The target is the group 2 truncated hemoglobin GlbO from Pseudonocardiaceae.

Target sequence: MTSPENFYEAVGGYETFHRIVARFYEEVADDAILRPLYPEEDLGPAEERFRLFLMQYWGGPHTYSEQRGHPRLRMRHAPFVIGPVERDAWLRCMRVAVDSVDLTPEHRDQLWAYLEMAAHSLMNAWA

Starting minibinder sequence: SIFEEALDEAEEALKQADKFRAGTALLAFFLLYFMADGEDPTDEEWERFARLFEEFEEKWRNQ

Every structure and every effect on binding described here is computed, not measured.

## Variant 1: F20L and L27P

Q: The reference, meaning the best design so far, is initially the starting binder. In its second helix, Phe20 rests on target Ala113, Tyr114 and Met117, and Leu27 sits among target Phe53, Tyr57, Tyr114, Leu115 and Ala118. Does the variant with F20L and L27P show enhanced affinity?

A: No, predicted affinity is diminished. The variant cannot be placed reliably on the target. Proline may disrupt the helix, though its effect cannot be separated from that of F20L.

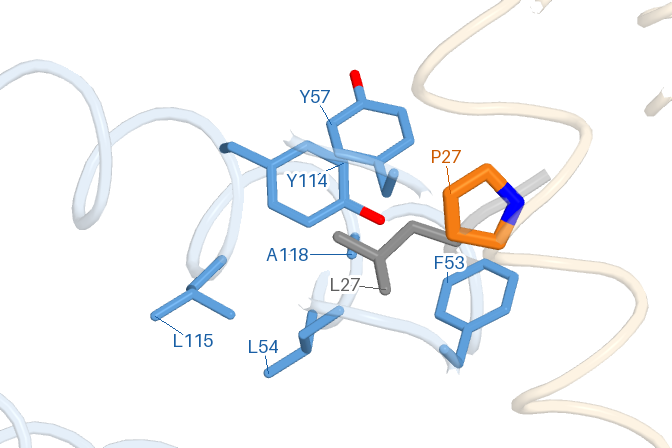
L27P, with the old side chain in gray, the new one in orange, and target residues including Phe53, Tyr57 and Tyr114 in blue. Throughout, dashed lines are the polar contacts of just the one model drawn; a bond that most other predictions lack is treated as absent in the text.

## Variant 2: F30N

Q: Binder Phe30, in helix 2, lies against target Phe50, Phe53 and Tyr64. How does the F30N variant compare with the reference?

A: Its predicted affinity falls short, and no trustworthy bound arrangement emerges. A small polar amide is probably a poor replacement for a ring in this aromatic cluster.

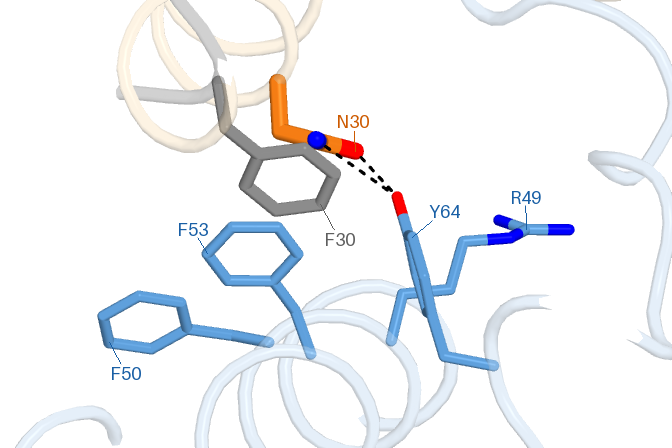
F30N beside target Arg49, Phe50, Phe53 and Tyr64.

## Variant 3: L27E and E57I

Q: Binder Leu27 occupies the hydrophobic patch around target Phe53 and Leu115, while binder Glu57, in helix 3, hydrogen-bonds to target Gln56. Does pairing L27E with E57I improve binding, or is it a liability?

A: It is a predicted liability. The binder's position becomes uncertain. Burying a charge at position 27 is a plausible cost, but neither change is tested alone.

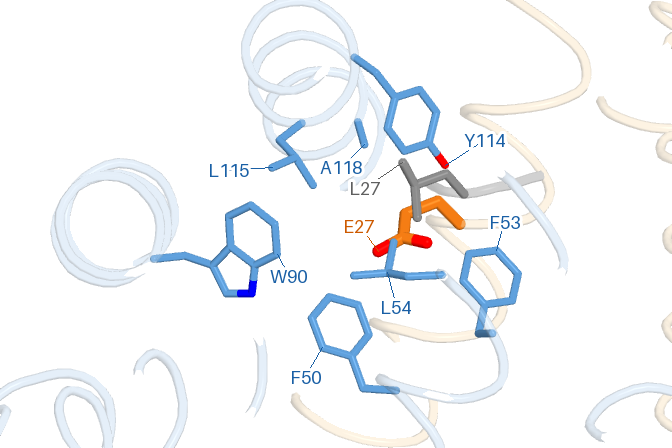
L27E among target Phe50, Phe53, Trp90 and Leu115.

## Variant 4: D37V and D40E

Q: In the binder's loop after helix 2, Asp37 only grazes target residues His77 to Phe80, and Asp40 forms a salt bridge with target Arg74. Should I expect D37V with D40E to boost binding?

A: Yes, a boost is predicted, and this variant becomes the reference. Val37 settles against target Ile82, while Glu40 just brushes target Arg74 and Met75. The new hydrophobic contact may outweigh the lost salt bridge, although the credit belongs to the pair.

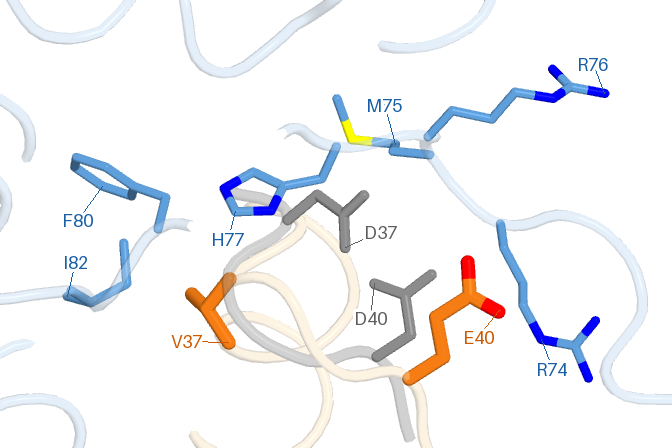
D37V and D40E near target Arg74, Met75, Phe80 and Ile82.

## Variant 5: L27Y and L31I

Q: Binder Leu27 faces the patch around target Phe53, and Leu31, a turn along, meets target Phe50, Trp90, Ala118 and Leu122. Is this binder improved by L27Y with L31I?

A: It appears not; predicted binding worsens greatly. There is no dependable structure to inspect. Tyrosine may be too bulky here, and isoleucine, which branches near the backbone, may fit poorly in leucine's place.

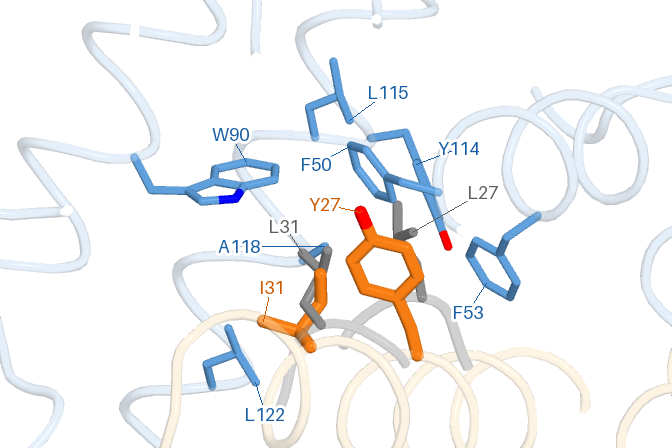
L27Y and L31I with target Phe50, Phe53, Trp90 and Leu122.

## Variant 6: L27I and F56L

Q: Target Tyr57 borders the patch holding binder Leu27 and is lightly touched by binder Phe56, in helix 3. Is binding preserved with L27I and F56L?

A: No, it is predicted to be reduced, and the binding mode is unresolved. Both changes keep hydrophobic side chains, so shape or size probably matters at one or both positions.

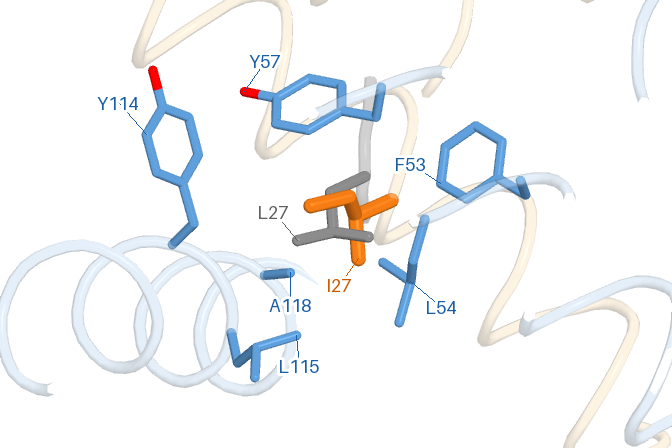
L27I amid target Phe53, Tyr57, Tyr114 and Leu115.

## Variant 7: E57L

Q: Binder Glu57 hydrogen-bonds to target Gln56 and His62 in the reference. Does the E57L variant show enhanced affinity?

A: Yes, predicted affinity is enhanced, and E57L is carried forward. Leu57 lies against target Gln56 and Tyr57, and elsewhere binder Tyr33 gains a hydrogen bond to the backbone of target Pro71. Glutamate's hydrogen bonds may not have repaid the cost of drawing its charge partly out of water.

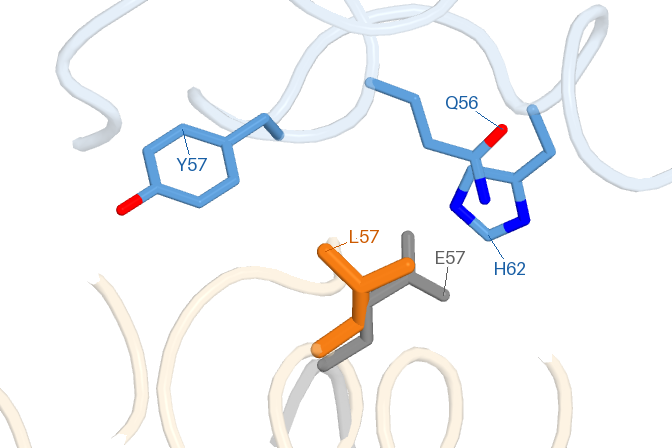
E57L next to target Gln56, Tyr57 and His62.

## Variant 8: A6R

Q: Binder Ala6, in helix 1, makes no consistent contact with the target. How does the A6R variant compare with the reference?

A: It matches the reference closely in predicted affinity and is not adopted. Arg6 hydrogen-bonds to target Ser121, including its backbone, and leans on target Ala125. These contacts may only just offset the cost of ordering a long, flexible side chain.

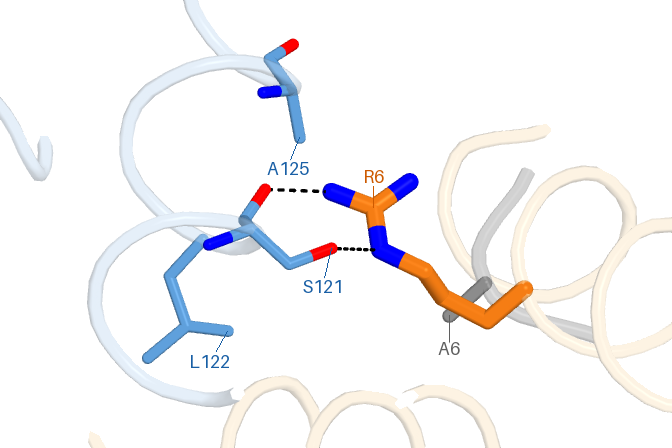
A6R alongside target Ser121, Leu122 and Ala125.

## Variant 9: K19Y and F34E

Q: At opposite ends of binder helix 2, Lys19 skims target Tyr114 and Phe34 rests on target Ala46 and Phe50. Does K19Y with F34E improve binding, or is it a liability?

A: It improves predicted binding, and both changes enter the reference. Glu34 forms a salt bridge with target Arg49, and its backbone hydrogen-bonds to target Arg74. Binder Phe30 and Tyr33 gain contacts, while Leu27 and Ala28 give some up. Tyr19 has no lasting target contact, so charge pairing at position 34 is the likelier explanation, though it is not isolated.

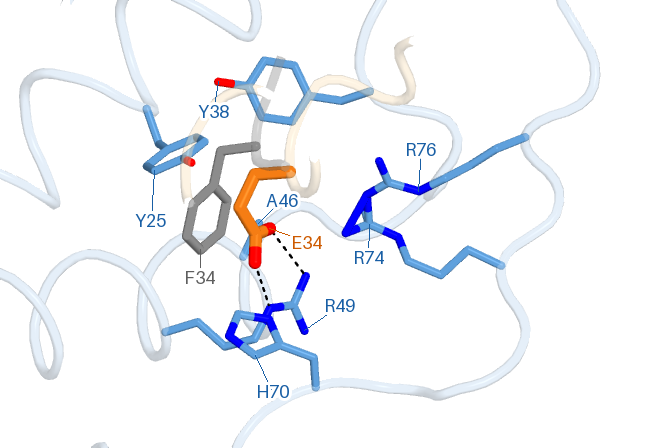
F34E with target Tyr25, Ala46, Arg49 and Arg74.

## Variant 10: E5K and E34F

Q: Binder Glu5, in helix 1, hardly reaches target Trp126, while binder Glu34 engages target Arg49 and Arg74. Should I expect E5K with E34F to boost binding?

A: No, expect a steep decline. Lys5 meets target Ala125, and Phe34 contacts target Tyr25, Tyr38 and Ala46. The salt bridge is gone, however, and binder Tyr33 loses its hold on target Arg74. This supports a preference for glutamate at position 34, although E5K may share the blame.

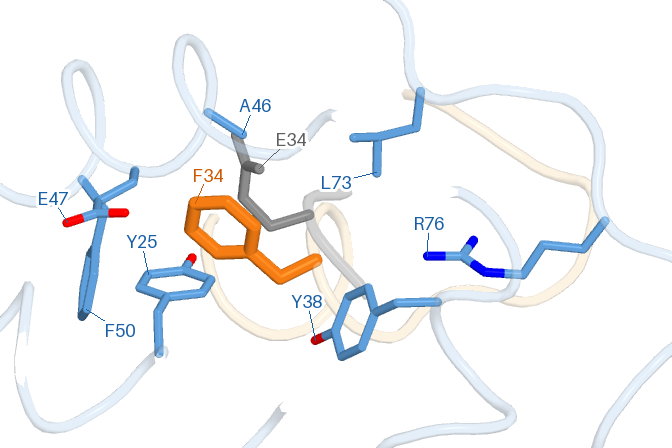
E34F among target Tyr25, Tyr38, Ala46 and Arg76.

## Variant 11: L57V

Q: Binder Leu57 sits against target Gln56 and Tyr57. Is this binder improved by L57V?

A: It appears not; predicted binding is about the same, and leucine stays. Val57 makes only glancing contact with those residues, while binder Glu54 gains a hydrogen bond to target His62. The benefit of E57L may therefore owe more to removing glutamate than to leucine's particular fit.

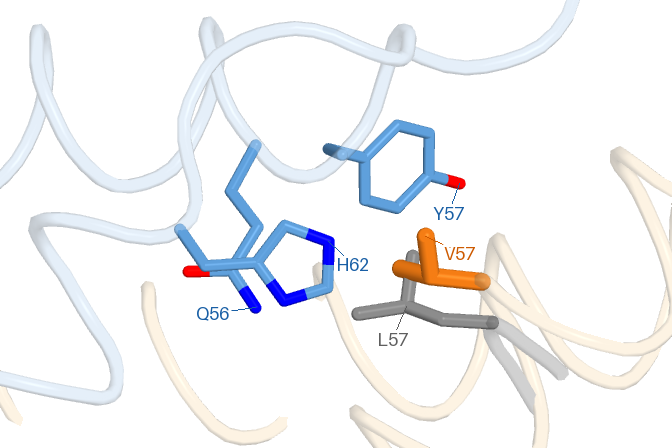
L57V beside target Gln56, Tyr57 and His62.

## Variant 12: D43L

Q: Binder Asp43, early in helix 3, forms a salt bridge with target Arg72. Is binding preserved in the D43L variant?

A: No, computed binding is reduced. Leu43 finds no stable partner, and binder Tyr33 loses its contacts with target His70 and Pro71. The aspartate probably helps secure this arginine-rich target loop through a charge attraction that leucine cannot supply.

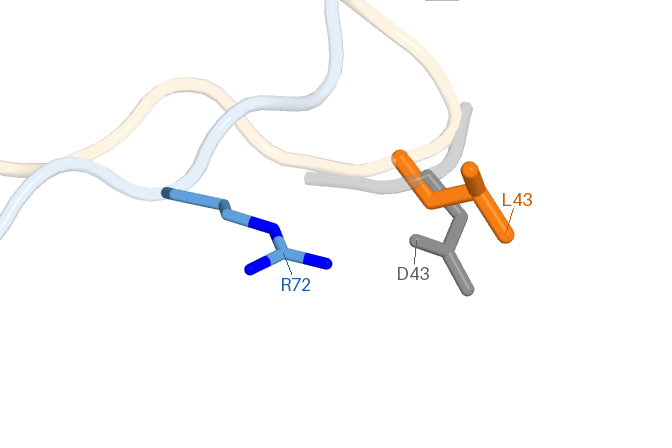
D43L near target Arg72.

## Variant 13: A6R

Q: In the current reference, binder Ala6 touches target Trp126. Does A6R give enhanced affinity in this setting?

A: Yes, modelled affinity is enhanced, and the variant becomes the reference. Arg6 hydrogen-bonds to the backbone of target Ser121, and binder Leu27 regains contact with target Tyr57 and Leu115. The same change is neutral without K19Y and F34E, so its value depends on the surrounding sequence. It may help by restoring packing that was lost with that pair.

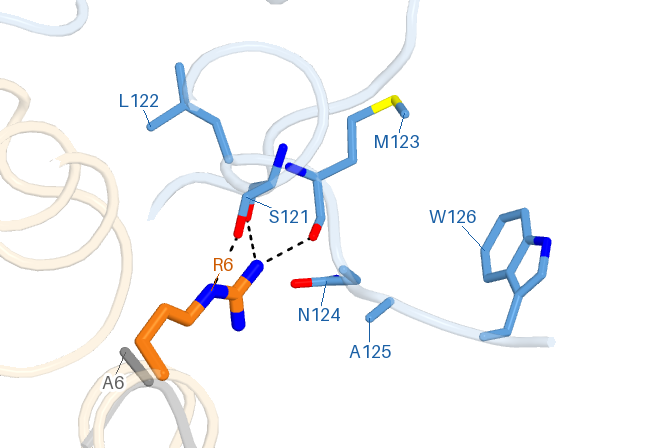
A6R with the target stretch from Ser121 to Trp126.

## Variant 14: E40D and W60R

Q: Binder Glu40 now lies along target Arg72, Leu73 and Arg74, forming a salt bridge with Arg74. Binder Trp60, in helix 3, contacts target Pro4, Tyr57, Trp58 and Tyr114. How does the variant with E40D and W60R compare?

A: It is predicted to match the reference closely, and neither change is kept. Asp40 retains target Arg72 and Leu73 but loses the salt bridge. Arg60 trades aromatic packing for a salt bridge with target Glu5 and a hydrogen bond to the backbone of target Tyr57. Gains and losses may cancel, or both positions may be tolerant.

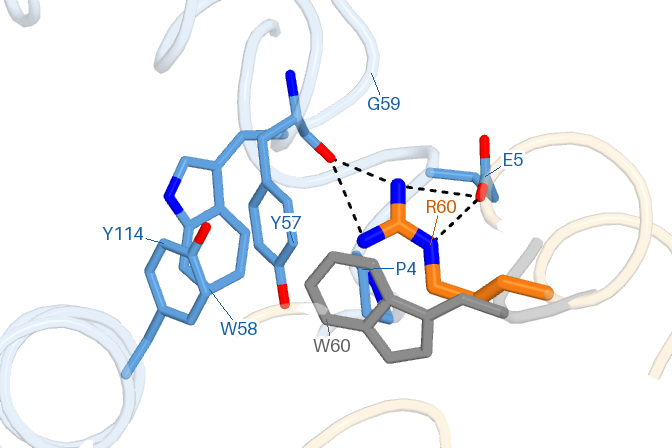
W60R among target Pro4, Glu5, Tyr57 and Trp58.

## Variant 15: V37L

Q: Binder Val37 nestles against target Ile82, and its backbone hydrogen-bonds to target Arg74. Does V37L improve binding, or is it a liability?

A: It is a liability in the prediction. Leu37 contacts target Phe80 instead, giving up both interactions. The longer side chain probably cannot fit without shifting the binder's loop.

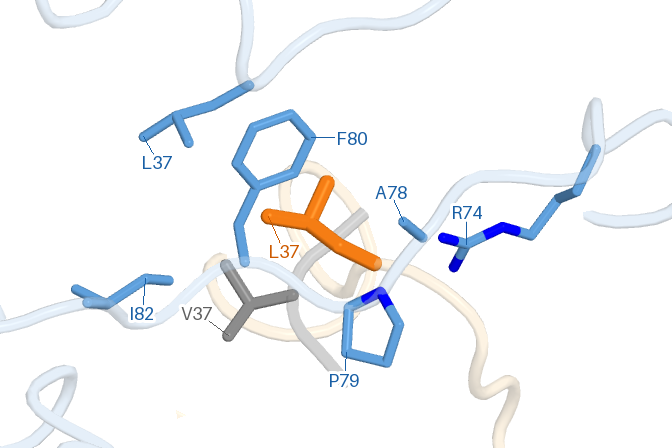
V37L near target Arg74, Phe80 and Ile82.

## Variant 16: F20D

Q: Binder Phe20 covers target Ala113, Tyr114 and Met117. Should I expect F20D to boost binding?

A: No, expect a large decline. Asp20 scarcely reaches target Met117, and the contacts of binder Gly23 and Leu27 shift from target Tyr57 toward Tyr114. A short, charged side chain seems badly suited to covering this largely nonpolar surface.

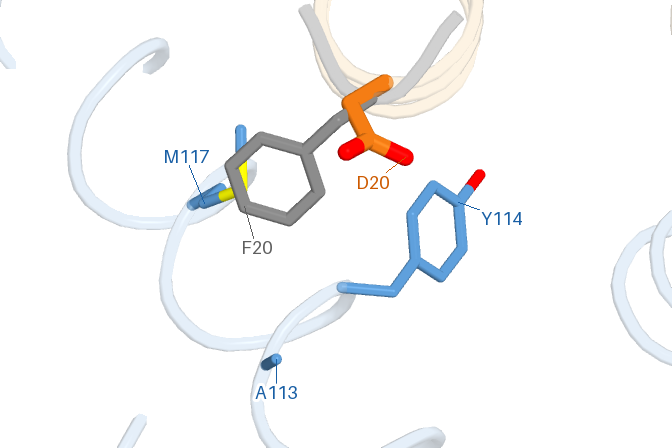
F20D facing target Ala113, Tyr114 and Met117.

## Variant 17: R6E and F20M

Q: Binder Arg6 hydrogen-bonds to the backbone of target Ser121, and binder Phe20 spans target Ala113, Tyr114 and Met117. Is this binder improved by R6E with F20M?

A: It appears not; predicted binding worsens sharply. Glu6 hydrogen-bonds to target Ser121 but no longer to its backbone, and Met20 keeps target Tyr114 and Met117 while missing Ala113. Flexible methionine may be a poor substitute for a flat ring, but the charge reversal could also be responsible.

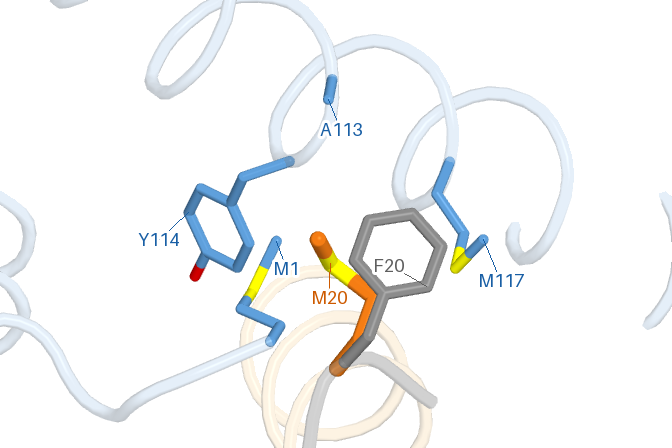
F20M beside target Ala113, Tyr114 and Met117.

## Variant 18: R6W and L26V

Q: Binder Arg6 reaches the backbone of target Ser121, and binder Leu26, in helix 2, has only marginal contact with target Phe53. Is binding preserved with R6W and L26V?

A: No, predicted binding is reduced. Trp6 lies across target Ser121, Leu122 and Ala125, and Val26 meets target Phe53. The added packing may not make up for the lost Arg6 hydrogen bond and the separation of binder Tyr33 from target His70 and Pro71. Either change could be the cause.

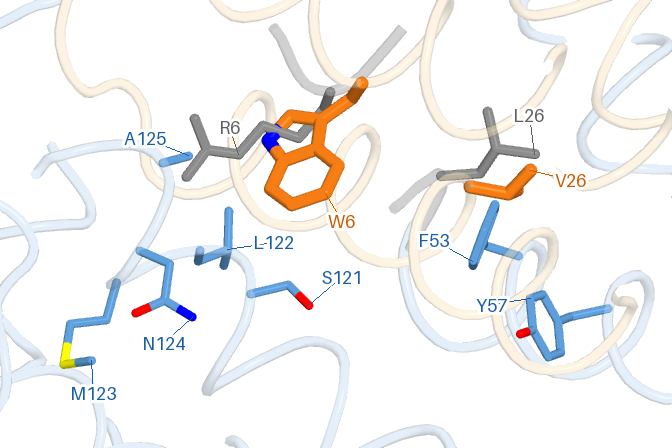
R6W and L26V with target Phe53, Ser121, Leu122 and Ala125.

## What the target wants

The best design is variant 13, which carries A6R, K19Y, F34E, D37V, D40E and E57L and is predicted to bind far better than the start.

Final sequence: SIFEERLDEAEEALKQADYFRAGTALLAFFLLYEMAVGEEPTDEEWERFARLFEEFLEKWRNQ

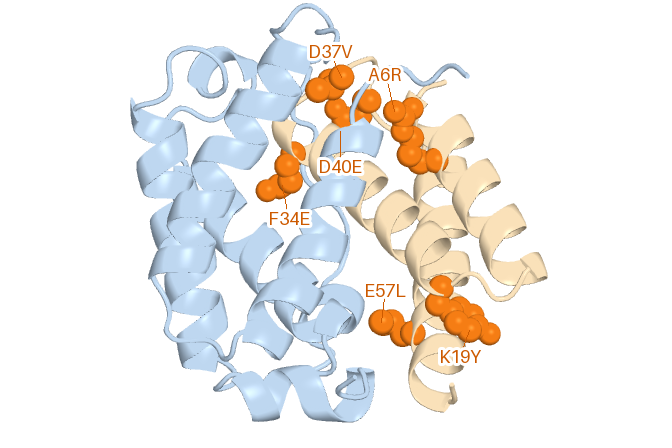
The whole final complex, with the target in pale blue, the binder in pale orange, and side chains that differ from the start as orange spheres.

The predictions favor a hydrophobic face on binder helix 2, with Phe20 over target Tyr114 and Met117, Leu27 and Phe30 around target Phe53, and Leu31 and Met35 against target Trp90. Single changes support the two phenylalanines, whereas the evidence for the leucines comes from paired changes. On helix 3, position 57 does better with leucine or valine than with glutamate.

Beside that face, the predictions favor acidic binder residues opposite the target's arginines: Glu34 at Arg49, Asp43 at Arg72, and glutamate or perhaps aspartate at position 40. Compact Val37 suits target Ile82, and in the final sequence context Arg6 is a useful partner for the backbone of target Ser121.

They argue against small polar or charged replacements for binder Phe20 and Phe30, against leucine at positions 37 and 43, and, less directly, against replacing Leu27 or returning to phenylalanine at position 34. Extra contacts alone are a poor guide, since a change can gain packing in one place while loosening the interface elsewhere.